# Side-chain changes in a nanobody against a GTP-binding protein

The target is a GTP-binding protein from Pseudomonadota: MQVDHHDLYQEFPEFKDAIEALKTSNAYFARQFASYSRLTGKVEDLEEHDMPVADFTMEDMKKQRVKLKDEIYHLLLAFRAGQQSVKA

The starting nanobody, numbered sequentially along its chain, is: EVQLLESGGGEVQPGGSLRLSCAASGFTVGTSVMSWYRQAPGKQREWVSVILRYGTTVYAESVKGRFTISRDNAKNTLYLQMSSLRAEDTAVYYCAKLERKDGIPSAYWGQGTLVTVKP

This is the structural model for those sequences.
């Protein structure tokens, strides 16, 4: 069984509506979302097929993926905070 | 204690410019995720811009190309440079510190500063 650890909808289930809204309303978010998905596919493909790449190449790809996830999270948080009325 | 104090709001003609400031204390602006929001009368608060931990800036499409978010780490201050202002930009503008806490996402808000773009 393949566990989908890097599906952003599964990683951020509480932000599903925000993901849908930002993908259609913000070009930067849409680009970063697509980049995360593409980079995740590359990393998983290389790991699954034991393809030879330099260790620093794989490490760099995983580092960039973490950076993309952090950016996506904070964009989702910023969007969600703007939708709330008054915070306690 | 985290505190955020906005200033720089006022009245301006369409096409004009203003620079909003958000003086921060109790934390370091330069290593924080900081954001601007606005709320027009009778409307929901709207996200305007965010500056991420490493300095990447992102804007709502309605303000992209007209507004610039920035920070001055020496003054521990966040800025929003607004240009080509339009009547629909009239709102109370708020800065916020976004943070990730164990189990509870949260934000700290300033008091707001009013920007009025005359029709």
């Amino acid at each position: 069984m393949q566990v989908d650890h890097h599906d952003l909808y599964q990683e951020f289930p509480e932000f599903k509506d925000a993901i849908e809204a930002l993908k259609t309303s913000n070009a930067y978010f849409a680009r970063q979302f697509a980049s995360y998905s593409r980079l995740t596919g590359k990393v998983e493909d290389l790991e699954e097929h034991d393809m030879p790449v330099a260790d620093f190449t794989m490490e760099d790809m995983k580092k960039q993926r973490v950076k993309l996830k952090d950016e996506i999270y904070h964009l989702l948080l910023a969007f969600r905070a703007g939708q709330q009325s008054v915070k306690a | 204690e985290v505190q955020l104090l906005e200033s720089g709001g006022g009245e301006v003609q369409p096409g004009g410019s203003l620079r909003l400031s958000c003086a921060a204390s109790g934390f370091t602006v330069g290593t924080s995720v900081m954001s601007w929001y606005r709320q027009a009368p009778g409307k929901q608060r709207e996200w305007v811009s965010v500056i991420l931990r490493y300095g990447t800036t992102v804007y709502a499409e309605s303000v992209k190309g007209r507004f610039t978010i920035s920070r001055d780490n020496a003054k521990n201050t966040l800025y929003l440079q607004m240009s080509s202002l339009r009547a629909e930009d009239t709102a109370v503008y708020y800065c916020a510190k976004l943070e990730r806490k164990d189990g509870i996402p949260s934000a700290y808000w300033g008091q707001g500063t009013l920007v009025t773009v005359k029709p």

Every structure and binding outcome here is computed, with no measurement behind it.

## The CDR contacts with target Tyr28 and the Asp70–Ala78 stretch

The first trial is Val58→Leu in CDR2, where the valine rests against target Tyr28 and Leu75. My read is a large loss in predicted affinity. The variant has no reliable bound position, which suggests the site cannot accommodate even one extra carbon.

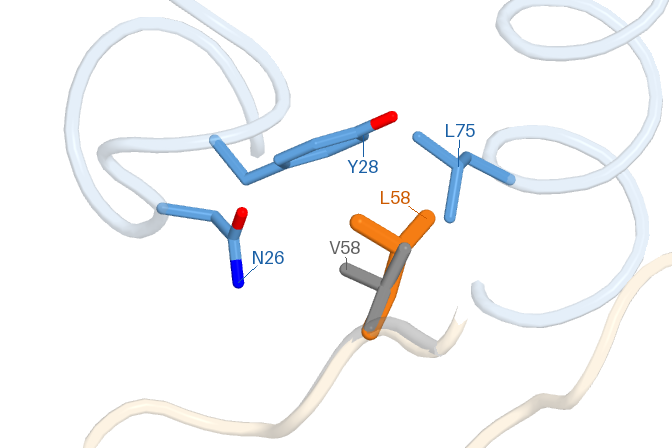
Val58→Leu overlaid on the earlier pose, with the old side chain gray, the new one orange and target Asn26, Tyr28 and Leu75 blue. The close-ups each come from a single predicted structure, whose polar contacts are dashed; only those that persist from model to model count as bonds in the text.

Next is Thr56→Met + Leu98→Ser. Thr56 in CDR2 grazes target Tyr28 and Glu71, while Leu98 in CDR3 lies against target Leu77 and Ala78. The binder bearing both is predicted to stick far worse than the baseline, still the starting design. No convincing complex forms. I suspect a small, polar serine leaves a hydrophobic patch uncovered, but the methionine could also be responsible.

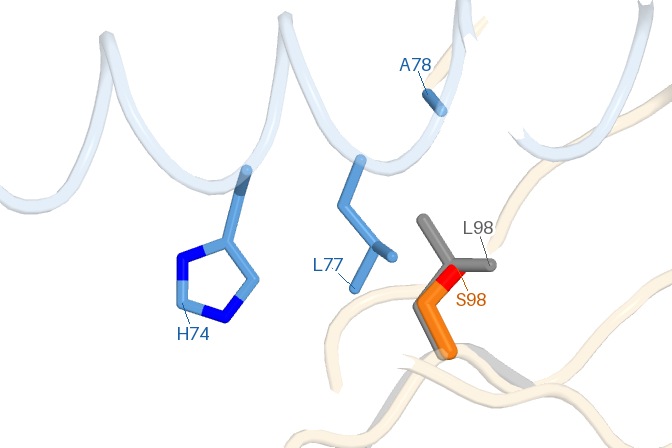
Leu98→Ser overlaid on the earlier pose, with target His74, Leu77 and Ala78.

Arg100→Lys changes a CDR3 residue that forms a salt bridge with target Asp70 and leans on target Tyr73. Modelled target engagement is comparable to the baseline, so arginine stays. Lysine keeps the Tyr73 contact without the salt bridge, and binder Arg45 gains a hydrogen bond to the backbone of target Ala81. The bridge seems dispensable, or its loss is offset.

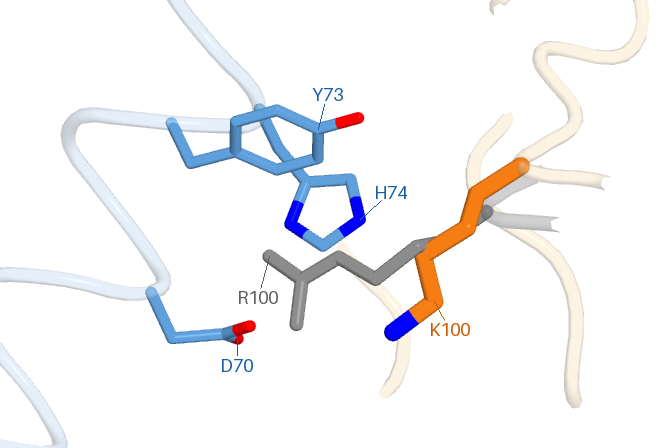
Arg100→Lys beside target Asp70, Tyr73 and His74.

In CDR1, Val33→Lys replaces a valine that sits against target His74. I read the prediction as a large drop in affinity. There is no dependable pose, plausibly because a long, charged side chain is hard to bury where a compact, nonpolar one fits.

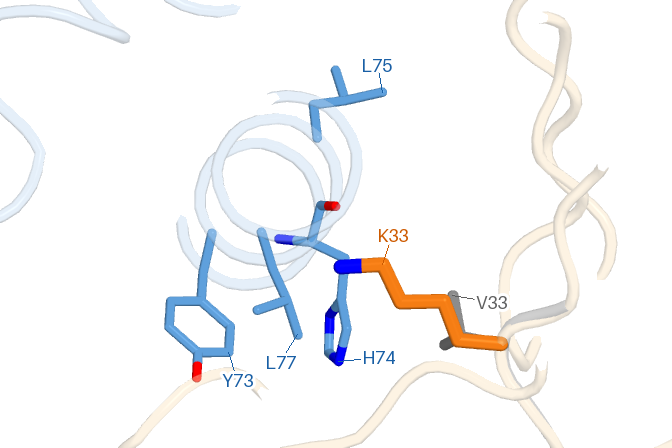
Val33→Lys superimposed on the earlier pose, with target Tyr73, His74, Leu75 and Leu77.

## CDR2 and CDR3, from target Asn26 to Ala81

Tyr59→His + Ser106→Val alters both loops. Tyr59 hydrogen-bonds through its backbone to target Asn26, and Ser106 only brushes target Lys87. This binder is expected to hold the target better than the baseline, and both changes are carried forward. His59 keeps the backbone bond and Val106 has no persistent partner, so the contacts neither explain the gain nor assign it to one change.

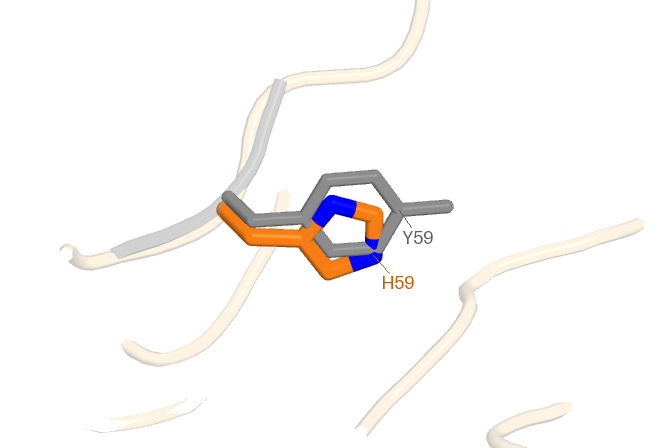
Tyr59→His, with no target residue near enough to draw.

Leu98→Trp + Arg100→Tyr puts two aromatics into CDR3. In the current baseline, Leu98 covers target Leu77 and Ala78, while Arg100 lies against target Tyr73 and hydrogen-bonds to it. Predicted engagement is reduced, and the pair is dropped. Trp98 touches target Leu77 and Ala81, while Tyr100 contacts target Tyr73 and His74, hydrogen-bonding to the latter. The bulky rings may fit the helix less well despite their new contacts, though their effects cannot be separated.

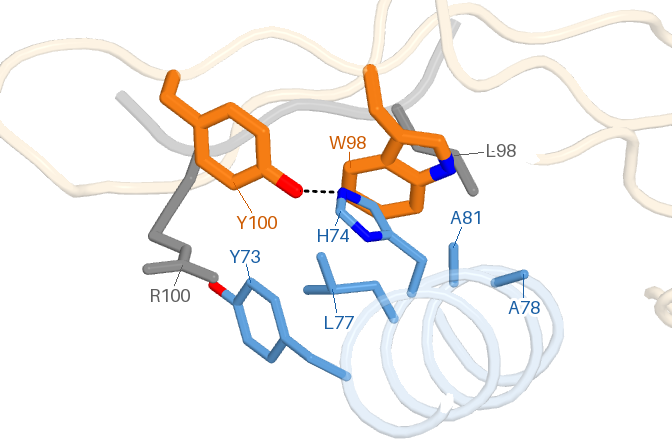
Leu98→Trp + Arg100→Tyr with target Tyr73, His74, Leu77, Ala78 and Ala81.

Tyr54→Ser trims a CDR2 side chain that has no lasting contact with the target. My read is a gain in predicted affinity, and Ser54 joins the baseline. Serine makes no lasting contact either, and neighbouring binder Arg53 loses its salt bridge to target Asp70. The loop may settle more comfortably without the ring, but the contacts do not account for the result.

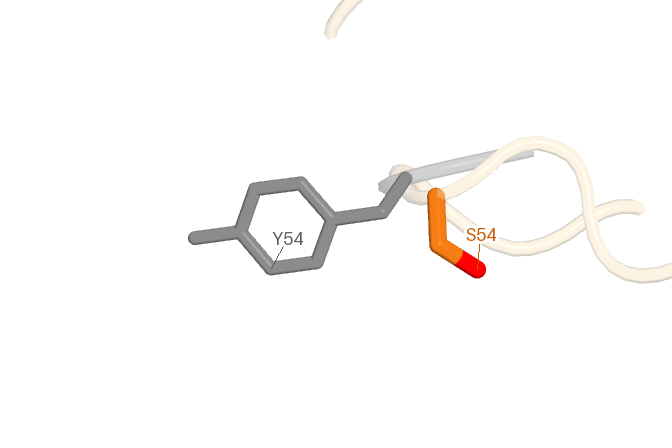
Tyr54→Ser, with no target residue within drawing range.

Ile104→Lys adds a charge at a CDR3 position without a regular target partner. The variant is predicted to stick about as well as the baseline, which keeps isoleucine. Lysine just reaches target Tyr73, probably too lightly to matter.

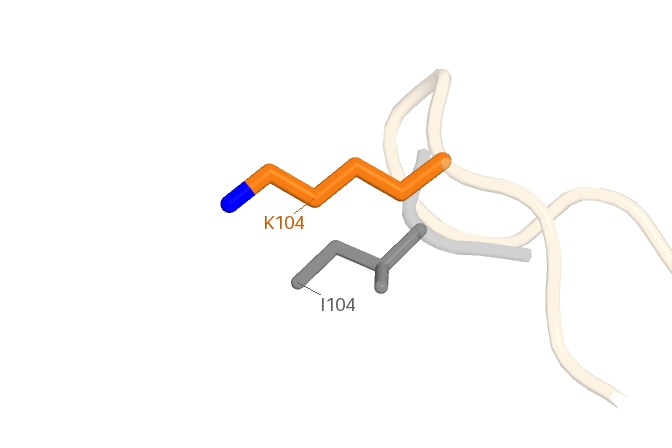
Ile104→Lys, with no target residue close enough to show.

## The loops around the target's Glu71–Ala78 helical surface

Val50→Ile + Leu52→Val enlarges one CDR2 side chain and shortens another. Val50 meets target Ala78, and Leu52 lies along target Glu71. Computed engagement falls far below the baseline, with no trustworthy pose. Both changes preserve hydrophobicity, so shape is the likely problem: crowding at 50, a gap at 52, or both.

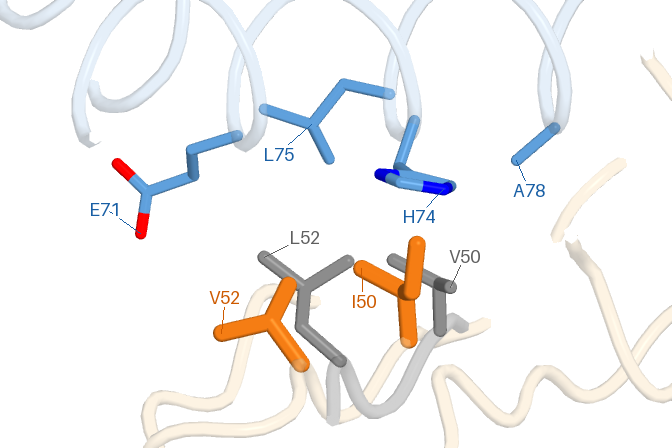
Val50→Ile + Leu52→Val with target Glu71, His74, Leu75 and Ala78.

Glu99→Gly removes a CDR3 side chain that only skims target Leu77. I read this as a gain in modelled affinity, and Gly99 is carried forward. Glycine has no stable target contact, and binder Arg100 stops packing against target Tyr73. The contacts give no clear reason, though removing a charge near a hydrophobic patch or freeing the loop backbone could help.

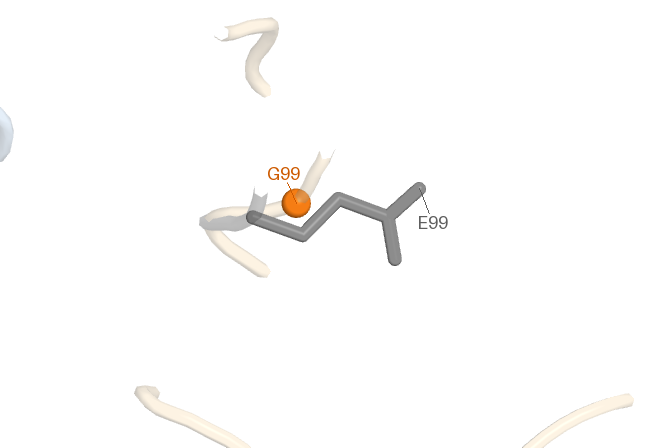
Glu99→Gly, with no target residue near enough to appear.

His59→Tyr + Asp102→Gly restores the original tyrosine and removes another CDR3 acid. His59 has its backbone bond to target Asn26, while Asp102 has no consistent partner on the target. The binder bearing both is expected to stick as well as the baseline, and neither is kept. Tyr59 retains the bond and Gly102 gains no contact, so removing negative charge from CDR3 does not appear to help everywhere.

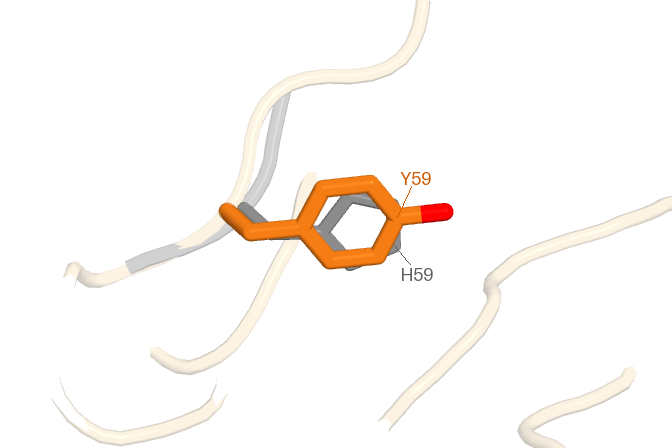
His59→Tyr, with no target residue in drawing range.

Leu52→Asp + Leu98→Met replaces the leucine against target Glu71 and the one against target Leu77 and Ala78. Predicted engagement is sharply reduced, and no credible docking emerges. Aspartate would put a negative charge beside the target's glutamate, and flexible methionine may fill the hydrophobic site less snugly. Either could contribute.

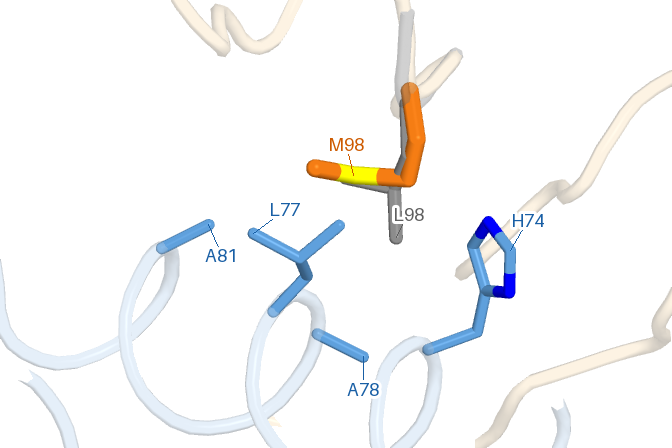
Leu98→Met placed on the earlier pose, with target His74, Leu77, Ala78 and Ala81.

## The target's Tyr28–Leu75 patch and its surroundings

Val58→Phe puts a ring where valine nestles against target Tyr28 and Leu75. My read is a large loss of predicted affinity. The nanobody adopts a different pose, with Phe58 against target Leu46, Val53, Thr57 and Met61. As with leucine, the original site probably lacks room for the larger side chain.

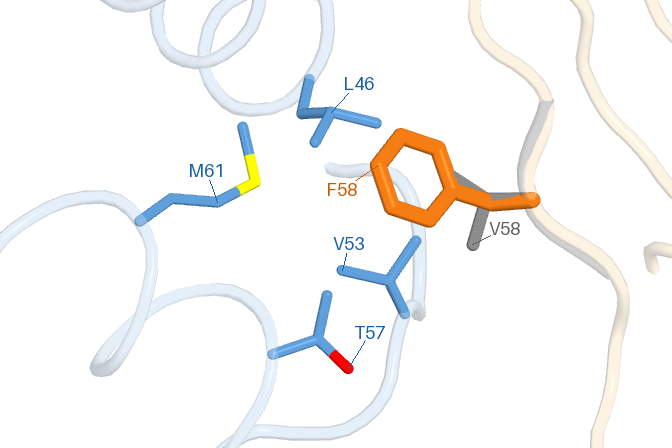
Val58→Phe with the old binder overlaid on the new pose, beside target Leu46, Val53, Thr57 and Met61.

Val50→His + Pro105→Trp changes the valine on target Ala78 and a CDR3 proline on target Leu77. This binder is predicted to stick far worse than the baseline and has no well-defined placement. Histidine brings bulk and polarity to a small nonpolar contact, while tryptophan adds bulk and removes proline's backbone constraint. Either might disrupt the fit.

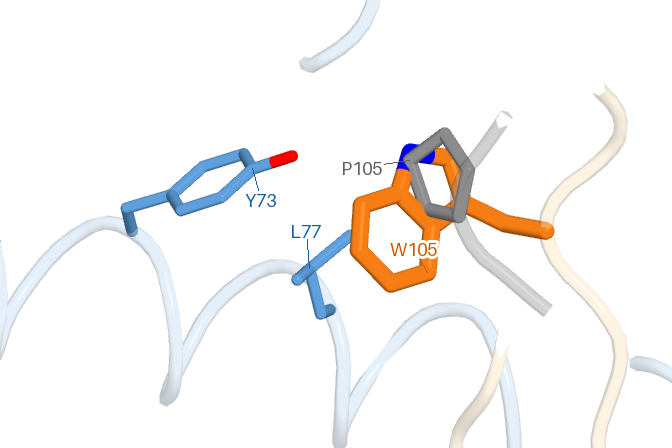
Pro105→Trp beside target Tyr73 and Leu77.

Arg100→Lys comes up again, now in a baseline where arginine's contact is a hydrogen bond to target Tyr73. Computed engagement is about the same, and arginine remains. Lysine holds no steady contact here, suggesting that this hydrogen bond contributes little.

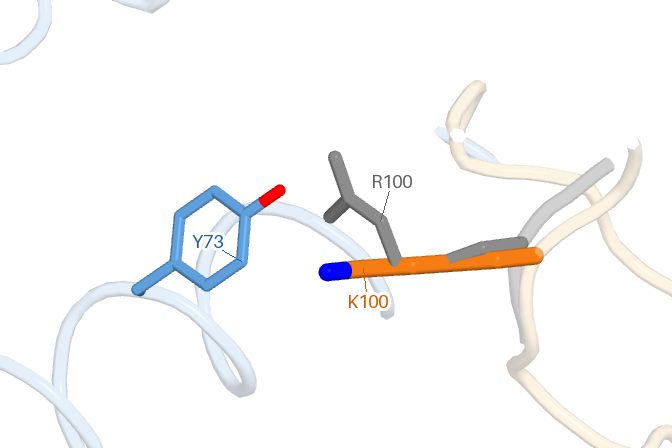
Arg100→Lys beside target Tyr73.

His59→Tyr is now tried alone, at the residue whose backbone binds target Asn26. I read no real difference in predicted affinity, so histidine stays. The bond persists, as one would expect of a main-chain interaction. This hints that Ser106→Val mattered more in the earlier pair, although it is never tested alone and the background has since changed.

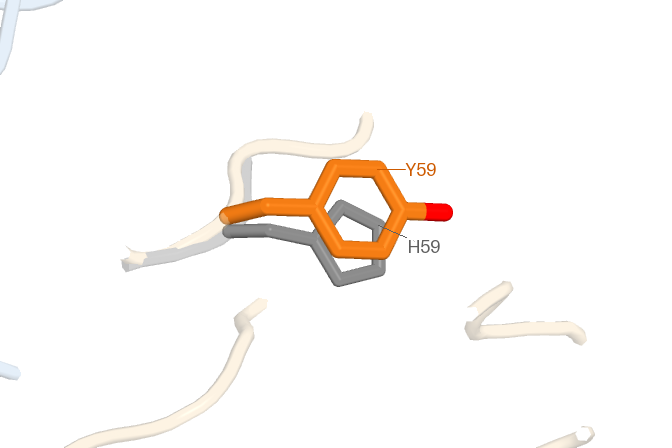
The single His59→Tyr change, with no target residue close enough to draw.

Val58→Leu is repeated on the current baseline, where valine still touches target Tyr28 and Leu75. The binder bearing it is expected to stick far worse, and valine stays. Again no reliable pose appears, so the apparent size limit survives the changes elsewhere.

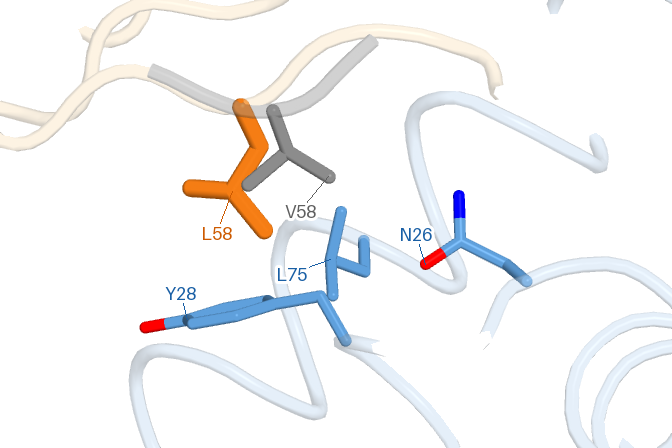
Val58→Leu with target Asn26, Tyr28 and Leu75.

## The whole interface

The best design carries Tyr54→Ser + Tyr59→His + Glu99→Gly + Ser106→Val: EVQLLESGGGEVQPGGSLRLSCAASGFTVGTSVMSWYRQAPGKQREWVSVILRSGTTVHAESVKGRFTISRDNAKNTLYLQMSSLRAEDTAVYYCAKLGRKDGIPVAYWGQGTLVTVKP

It is predicted to bind far better than the starting nanobody, with moderate confidence in the modelled interface.

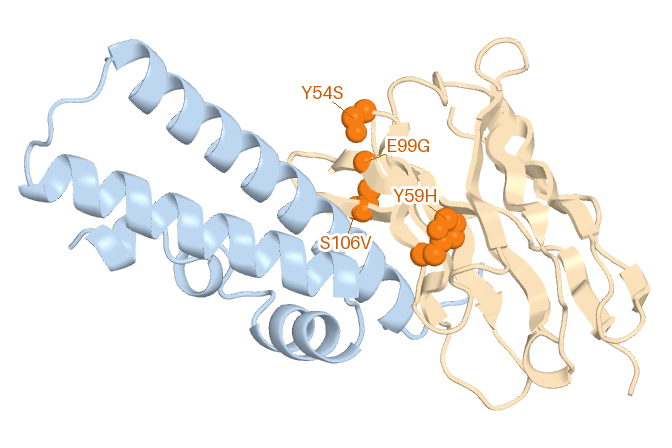
The final complex, with the target pale blue, the binder pale orange and the side chains that differ from the start as orange spheres.

The predictions favor closely fitted, nonpolar side chains against the target's helices. The clearest cases are binder Val58 on target Tyr28 and Leu75, and binder Val33 on target His74. Paired changes also support keeping Val50, Leu52, Leu98 and Pro105 against target Glu71, Leu77 and Ala78, though none is tested separately.

The nanobody's framework completes the modelled surface. Tyr37, Arg45 and Glu61 hydrogen-bond to the target backbone, while Trp47 and Trp109 rest on target Ala78 and Ala81, respectively. No trial varies these positions. Binder position 59 accepts histidine or tyrosine, position 100 accepts arginine or lysine, and salt bridges to target Asp70 appear unnecessary.

The predictions argue against extra bulk at 58 and lysine at 33, and more tentatively against reshaping 50, 52, 98 and 105 or making them polar. They favor preserving that core and adjusting nearby loop positions with little direct contact, where serine at 54 and glycine at 99 each improve computed binding.